Mutating a nanobody against a bacterial peptidase

The target is a bacterial peptidase, or possibly one domain of it: MIASFKHKGLRAFYETGNAKGVRPDLSRRIAIILSILDEADSLDDLNRPSFRLHELSGARKGTWAMSVNGPWRITFTHENGKFSVLDLEQYH

The binder starts as this nanobody, numbered sequentially rather than by an antibody scheme: QVQLVESGGGLVQAGGSLRLSCAASGRVGIVIQYGWFRRAPGKEREFVATINVFDGSTFYTDSVKGRFTISRDHAKNTVSLQMNSLRPEDTAVYYCAASVLDSLTTRPEDYKYWGQGTRVTVSA

Here is the predicted structure of the unmutated complex.
């Protein structure tokens, strides 16, 4: 279940379908990921090879990352089946 | 989560036209396909048409092909079904539905969200 967003464009897309804030070329992949997170109860429900789900290290310990496409990822915190502070980041 | 409200149903003579509309609201960013289904009296729901949100591709059941057109207004989150050359056998309750599956979906069980339906009656 998705509880909160950090990324405003990601929230707007989730709530209204407006992809302006999330790059149109990523919007189909983002919709699939959001639909899975919306129904997920645990991190185990995100166990797909293409997601490359992993916990970040150091100062970002407690934050998880999933691949969207190319250098793009969705990050979040997870507690008791709730996914919070969803962000859309470019890494590297 | 996703709410769907149909409108535009009514009584029409054979050969006539109707335009159905479906307003989608809520968490619509997760929807991959919108579809129209119908249920005639005493029958099960049958697939009519579907449209993909991202590439605009459409698919129709054979009995409506060339007569019905599904379309979507992304700015207003509405889905429409233009029904031309209507026949008495098109008489049914028409349902708007939404799917989160990333594949062609033509079965009712592939659609997670449903409207309450709008009645279309085509008289001889």
């Amino acid at each position: 279940m998705i509880a909160s967003f950090k990324h405003k464009g990601l929230r707007a897309f989730y709530e209204t379908g407006n992809a302006k804030g999330v790059r149109p070329d990523l919007s189909r992949r983002i919709a699939i990921i959001l639909s899975i997170l919306d129904e997920a109860d645990s991190l185990d429900d995100l166990n797909r090879p293409s997601f490359r789900l992993h916990e970040l290290s150091g100062a970002r310990k407690g934050t998880w990352a999933m691949s969207v496409n190319g250098p793009w990822r969705i990050t979040f915190t997870h507690e008791n089946g709730k996914f919070s502070v969803l962000d859309l980041e470019q890494y590297h | 989560q996703v709410q769907l409200v149909e409108s535009g149903g009514g009584l029409v003579q054979a050969g006539g036209s109707l335009r159905l509309s479906c307003a989608a609201s809520g968490r619509v960013g997760i929807v991959i396909q919108y579809g129209w289904f119908r249920r005639a009296p005493g029958k099960e729901r049958e697939f009519v048409a579907t449209i993909n949100v991202f590439d605009g591709s459409t698919f129709y059941t054979d009995s409506v092909k060339g007569r019905f057109t599904i379309s979507r207004d992304h700015a207003k989150n509405t889905v429409s079904l233009q029904m031309n050359s209507l026949r008495p056998e098109d008489t049914a309750v028409y349902y708007c539905a939404a799917s989160v599956l990333d594949s062609l979906t033509t079965r009712p069980e592939d659609y997670k969200y449903w409207g309450q339906g709008t009645r279309v009656t085509v008289s001889a």

All structures and binding effects here are computed, not measured, and may be mistaken.

What does D55W, in the binder's CDR2, do to the starting design? It is predicted to diminish binding. D55 forms a salt bridge with target R28, whereas tryptophan only rests against that arginine. An aromatic ring can pair well with arginine, but here it apparently does not make up for the lost negative charge. The starting design remains the template, the best design so far and the one on which mutations are made.

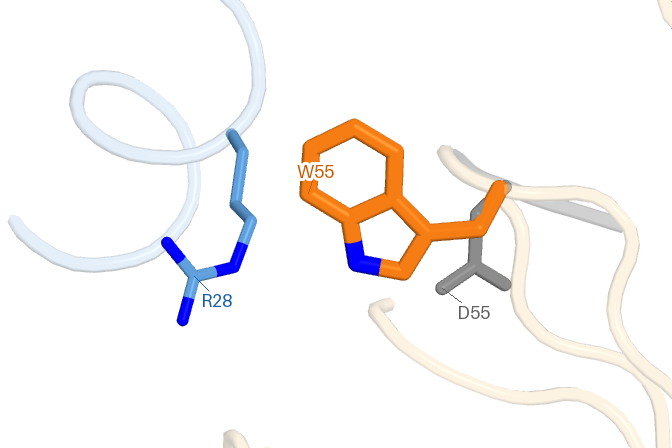
D55W beside target R28, with the old side chain in gray, the new one in orange and the target in blue. Each close-up shows one of several predicted models, with close polar atoms joined by dashes; some don't hold up in repeat predictions, and the text doesn't count them.

How does I32P in CDR1 fare? This variant scores below the template. Binder I32 only grazes target A31 and I32, and proline makes no lasting contact at all. Nearby, binder G29 loses its backbone hydrogen bond to target Y14. Proline restricts the backbone, so it may disturb the way the loop lies on the target.

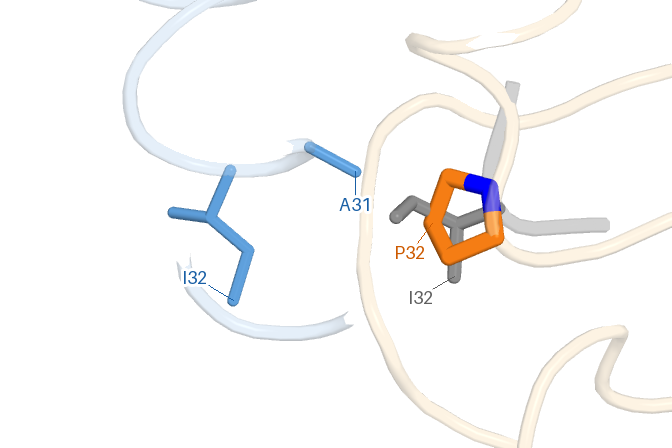
The binder's I32P mutation, shown with target A31 and I32.

What happens when V28L lengthens a CDR1 side chain? The variant is predicted to bind more tightly. Leucine lies against target T16, as valine does, but its surroundings change. The backbone hydrogen bond of binder G29 moves from target Y14 to F13, and framework residue N77 gives up its hydrogen bond to the target's T16 backbone. The benefit may come from a better seating of the loop. V28L joins the template.

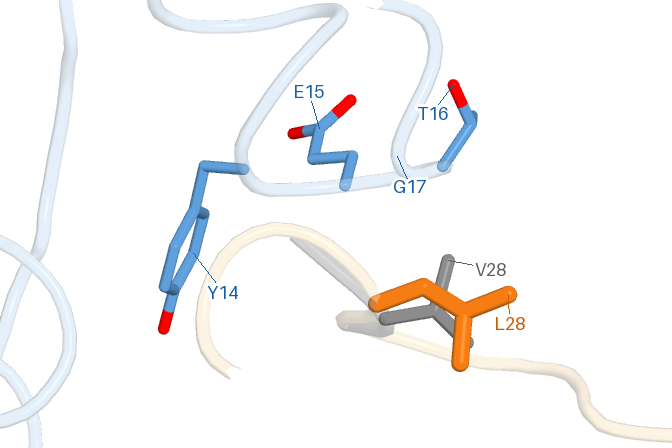
V28L with target Y14, E15, T16 and G17.

What about D102Y, in CDR3? By the model, this variant is far less likely to bind. Binder D102 makes a salt bridge with target R28 and sits against target I32. With tyrosine there, the nanobody cannot be placed on the target with confidence, so there are no new contacts to read. Lost charge and added bulk are both plausible causes.

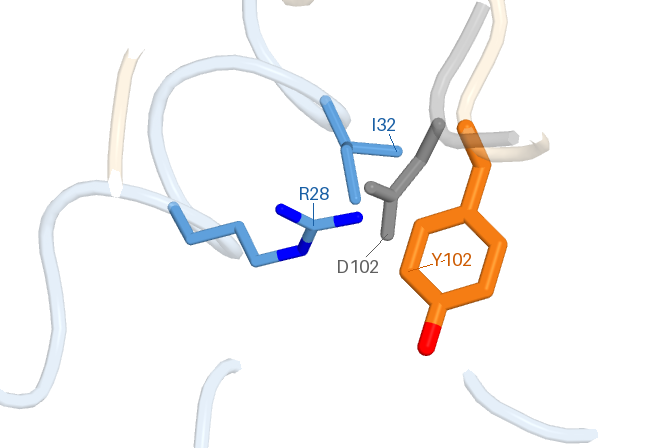
D102Y with target R28 and I32.

How does N52L, which swaps an amide for a hydrocarbon in CDR2, affect the design? It is expected to reduce affinity sharply. Binder N52 just brushes target R28, and leucine has no stable contact with the target. The larger changes lie elsewhere: binder D55 and D102 both lose their salt bridges to R28, and binder L28 comes off target T16. A residue with little direct contact may still help its neighbors hold theirs.

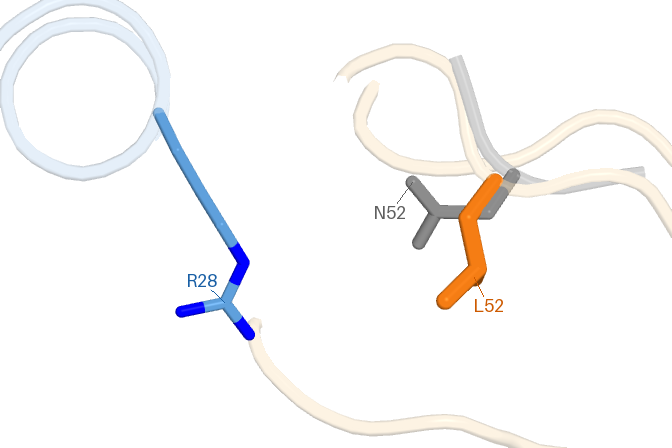
N52L next to target R28.

What follows from shortening a CDR3 side chain with V100A? The variant is predicted to bind more weakly. Valine rests on target S35, which alanine hardly reaches. CDR1 also shifts: binder I30 gains contact with target F13 and A31, and binder I32 with target I32. Against that, binder R27 loses its salt bridge to target D38, L28 its contact with target T16, and G29 its backbone bond to target F13. Valine's bulk may help set the angle at which the nanobody sits.

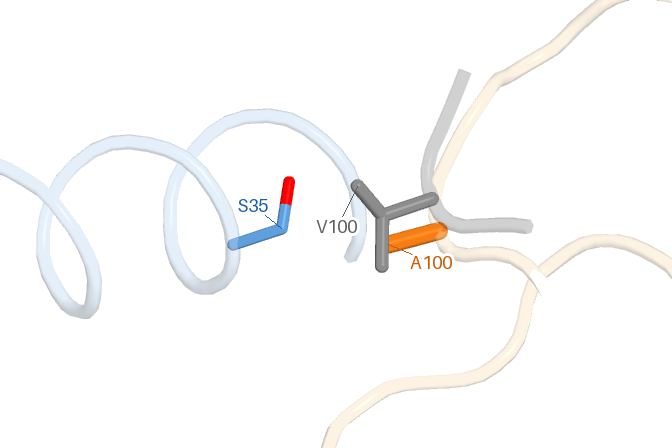
V100A next to target S35.

What is the effect of G29R in CDR1? The model makes this variant much less likely to bind. Binder G29 forms a backbone-to-backbone hydrogen bond with target F13, and with arginine in its place no reliable arrangement of the complex emerges. Glycine lets two backbones come very close and can adopt angles that other residues resist. A long side chain probably has no room here.

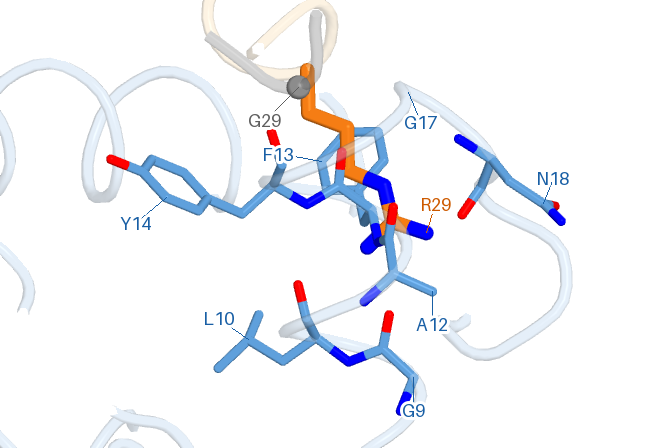
G29R laid onto the template's pose, with target G9, L10, A12, F13, Y14, G17 and N18.

How does I32L, an exchange of isomers in CDR1, turn out? It is predicted to boost binding. The binder's isoleucine only skims target R28, A31 and I32, while leucine settles against A31 and I32 on the target helix. Binder I30 also gains contact with target D38. Moving the branch one carbon farther from the backbone seems to put the nonpolar bulk where this helix can meet it. The template now carries V28L + I32L.

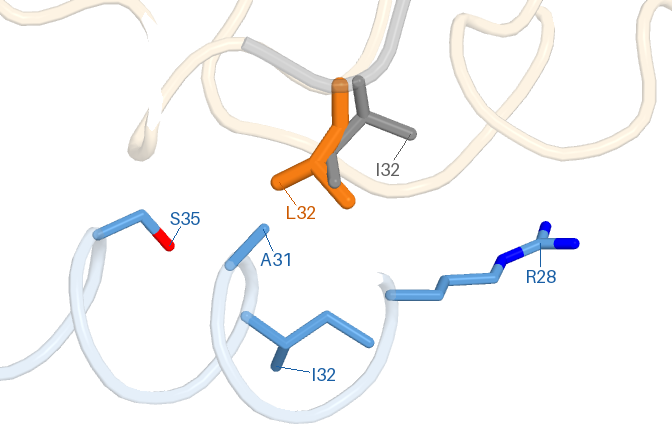
The binder's I32L mutation among target R28, A31, I32 and S35.

What does an aromatic ring do in CDR1, as in L28Y? This variant scores far below the template. Tyrosine keeps leucine's contact with target T16, adds a hydrogen bond to the T16 backbone and reaches target G17. Along the loop, however, binder G29 loses its backbone bond to target F13, I30 leaves target D38, and L32 leaves target A31. The ring appears to gain its local contacts at the expense of the rest of CDR1.

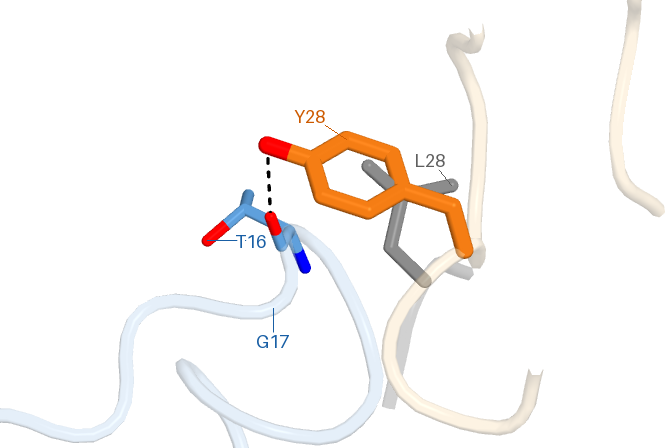
L28Y with target T16 and G17.

How does the design respond to Y113V in CDR3? It is predicted to bind much more weakly. Binder Y113 has only a glancing contact with target D38, and valine has none that persists. Yet binder R27 loses its hydrogen bond and packing with target Y14, along with its salt bridge to D38, while binder I30 picks up target F13 and A31. One reading is that the tyrosine supports CDR1 in its position on the target.

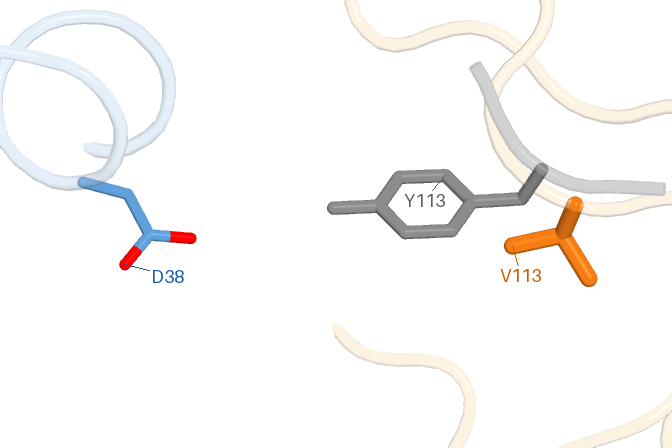
Y113V next to target D38.

What if L28V restores the original valine, now that the binder has L32? The mutation is expected to reduce affinity greatly. Valine still lies against target T16, and binder N77 regains its hydrogen bond to that residue's backbone. But binder G29 loses its bond to target F13, and I30 its contact with target D38. As with V28L, the seating of the loop seems to count for more than the framework hydrogen bond.

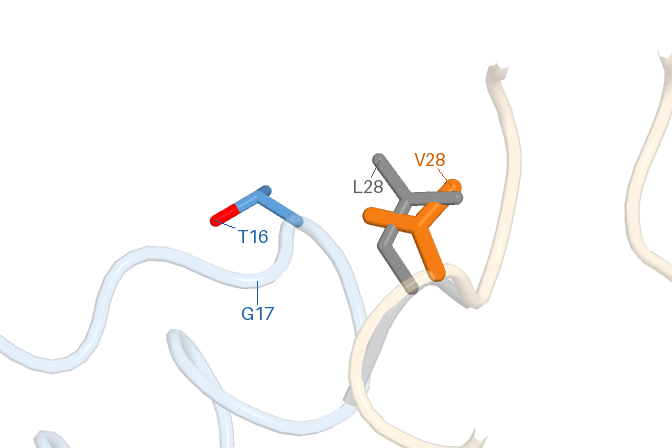
L28V with target T16 and G17.

Where does L28I, another isomer exchange, land? It scores below the template. Isoleucine touches target G17 as well as T16, but the loop gives up the same contacts as with tyrosine: binder G29 with target F13, I30 with target D38, and L32 with target A31. Since isoleucine and leucine match in size and are similarly hydrophobic, shape is the likely difference.

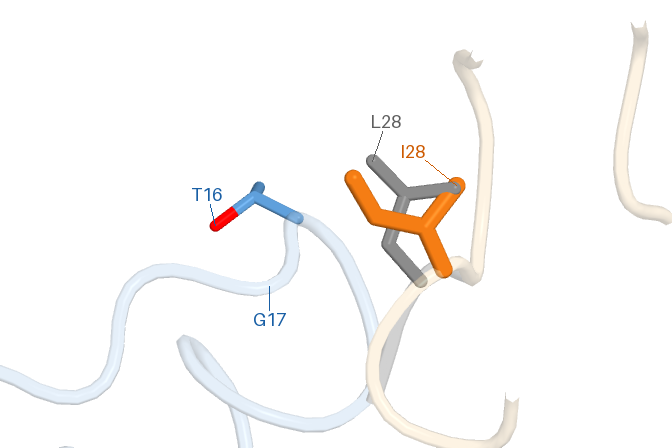
L28I beside target T16 and G17.

And L28T, which puts a small polar side chain at the same spot? It is predicted to diminish binding. Threonine trades leucine's packing against target T16 for a hydrogen bond to the T16 backbone, and the other contacts hold. Disturbance of the loop therefore cannot explain every result at binder position 28. Of the residues tried, only leucine both packs against T16 and keeps the bond between binder G29 and target F13, which may be why it is favored.

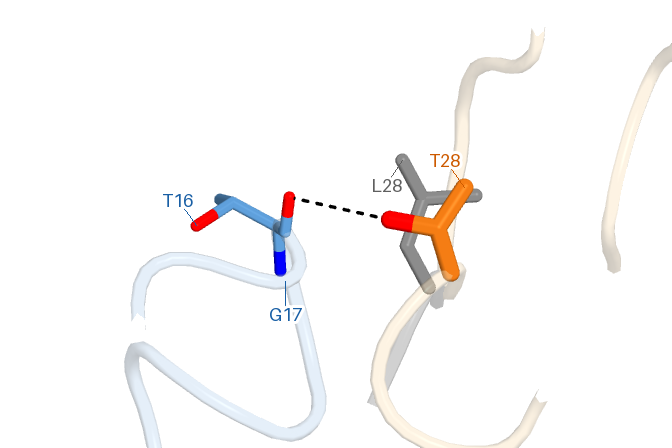
L28T alongside target T16 and G17.

What comes of N52H, back in CDR2? It is expected to enhance affinity. Where asparagine scarcely meets target R28, histidine lies against it and forms a hydrogen bond with it, and the salt bridges from binder D55 and D102 remain. The imidazole ring offers both a flat face and a nitrogen that can accept a hydrogen bond, which plausibly suits arginine in a way that leucine could not. N52H is carried forward in the template.

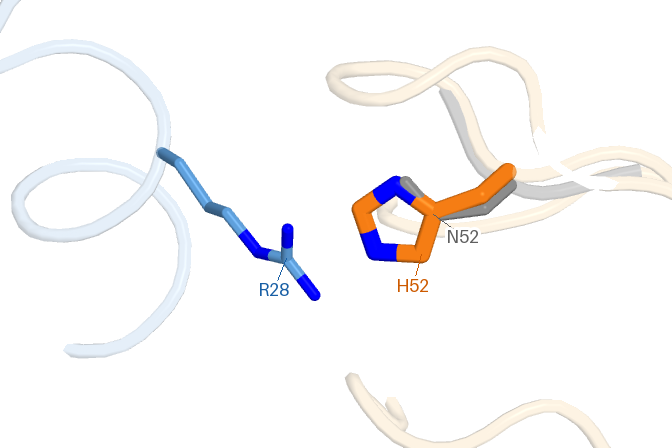
N52H next to target R28.

How much does R27S in CDR1 change things? Predicted binding stays about the same. Binder R27 packs against target Y14, hydrogen bonds to it and forms a salt bridge with target D38, whereas serine keeps only the packing. The contacts do not explain why this costs so little, though polar bonds that compete with water often bring little net gain. The result also suggests that the lost R27 contacts alone do not account for Y113V. The template keeps R27.

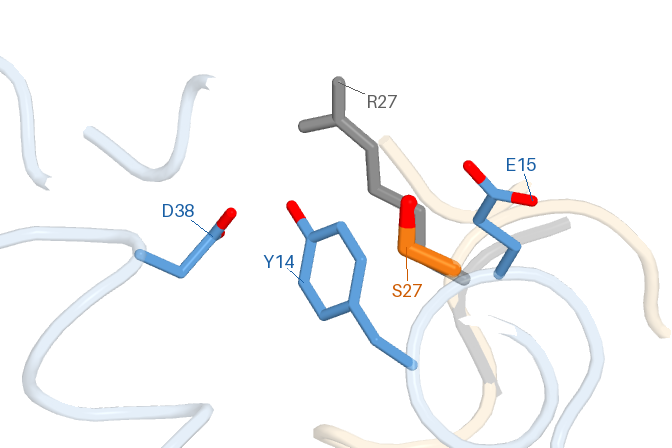
The binder's R27S mutation with target Y14, E15 and D38.

What does F54Q do in CDR2? The variant is predicted to bind far more weakly. Binder F54 nestles among target F13, S27, R28 and A31. Glutamine stays against target S27 and R28 and adds a hydrogen bond to that serine, but no longer packs against F13 or A31. The new polar bond appears to be a poor exchange for a ring that covers these nonpolar residues.

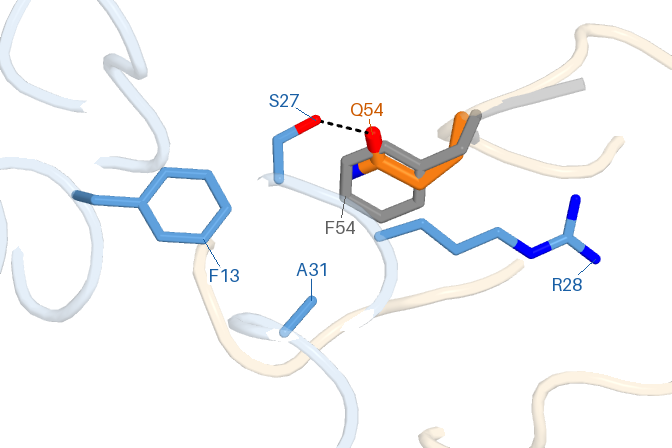
F54Q among target F13, S27, R28 and A31.

The best design overall carries V28L + I32L + N52H. It is predicted to bind far more tightly than the starting nanobody, and its interface is modelled with confidence. Its sequence is: QVQLVESGGGLVQAGGSLRLSCAASGRLGIVLQYGWFRRAPGKEREFVATIHVFDGSTFYTDSVKGRFTISRDHAKNTVSLQMNSLRPEDTAVYYCAASVLDSLTTRPEDYKYWGQGTRVTVSA

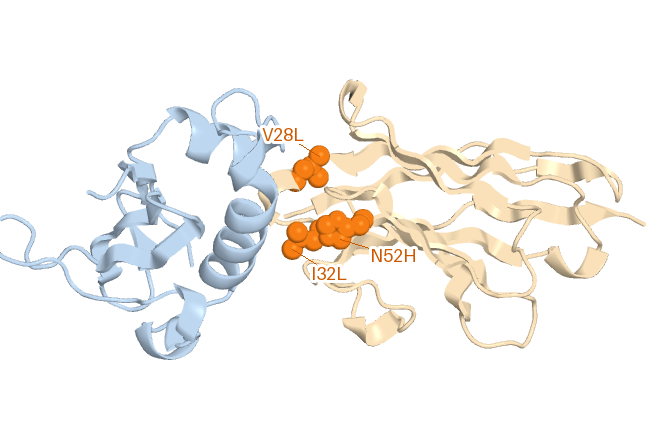
The whole final complex, with the target in pale blue, the binder in pale orange and the side chains changed by V28L + I32L + N52H as orange spheres.

Against this target, the predictions favor a CDR1 that lies close to the surface and matches its shape. That means leucine at binder position 28 against target T16, and glycine at 29 with its backbone bonded to target F13. Leucine at binder position 32 meets target A31 and I32. Between them, binder I30 covers target Y14, L34, S35 and D38, although no variant tests it.

Around target R28, the predictions favor acidic side chains at binder positions 55 and 102, with histidine at 52 for packing and a hydrogen bond. They also favor phenylalanine at binder position 54, reaching target F13 and A31, valine at 100 on target S35, and tyrosine at 113, probably as a support. Binder K112 pairs with target E39 but is untested, while binder R27 can give way to serine with little predicted change.

By the model, the changes to avoid in the binder are aromatic replacements for D55 or D102, leucine at 52, glutamine at 54, arginine at 29, proline at 32, and smaller side chains at 100 or 113. An added hydrogen bond is not enough by itself: at binder positions 28 and 54, the predictions prefer the nonpolar side chain that fits.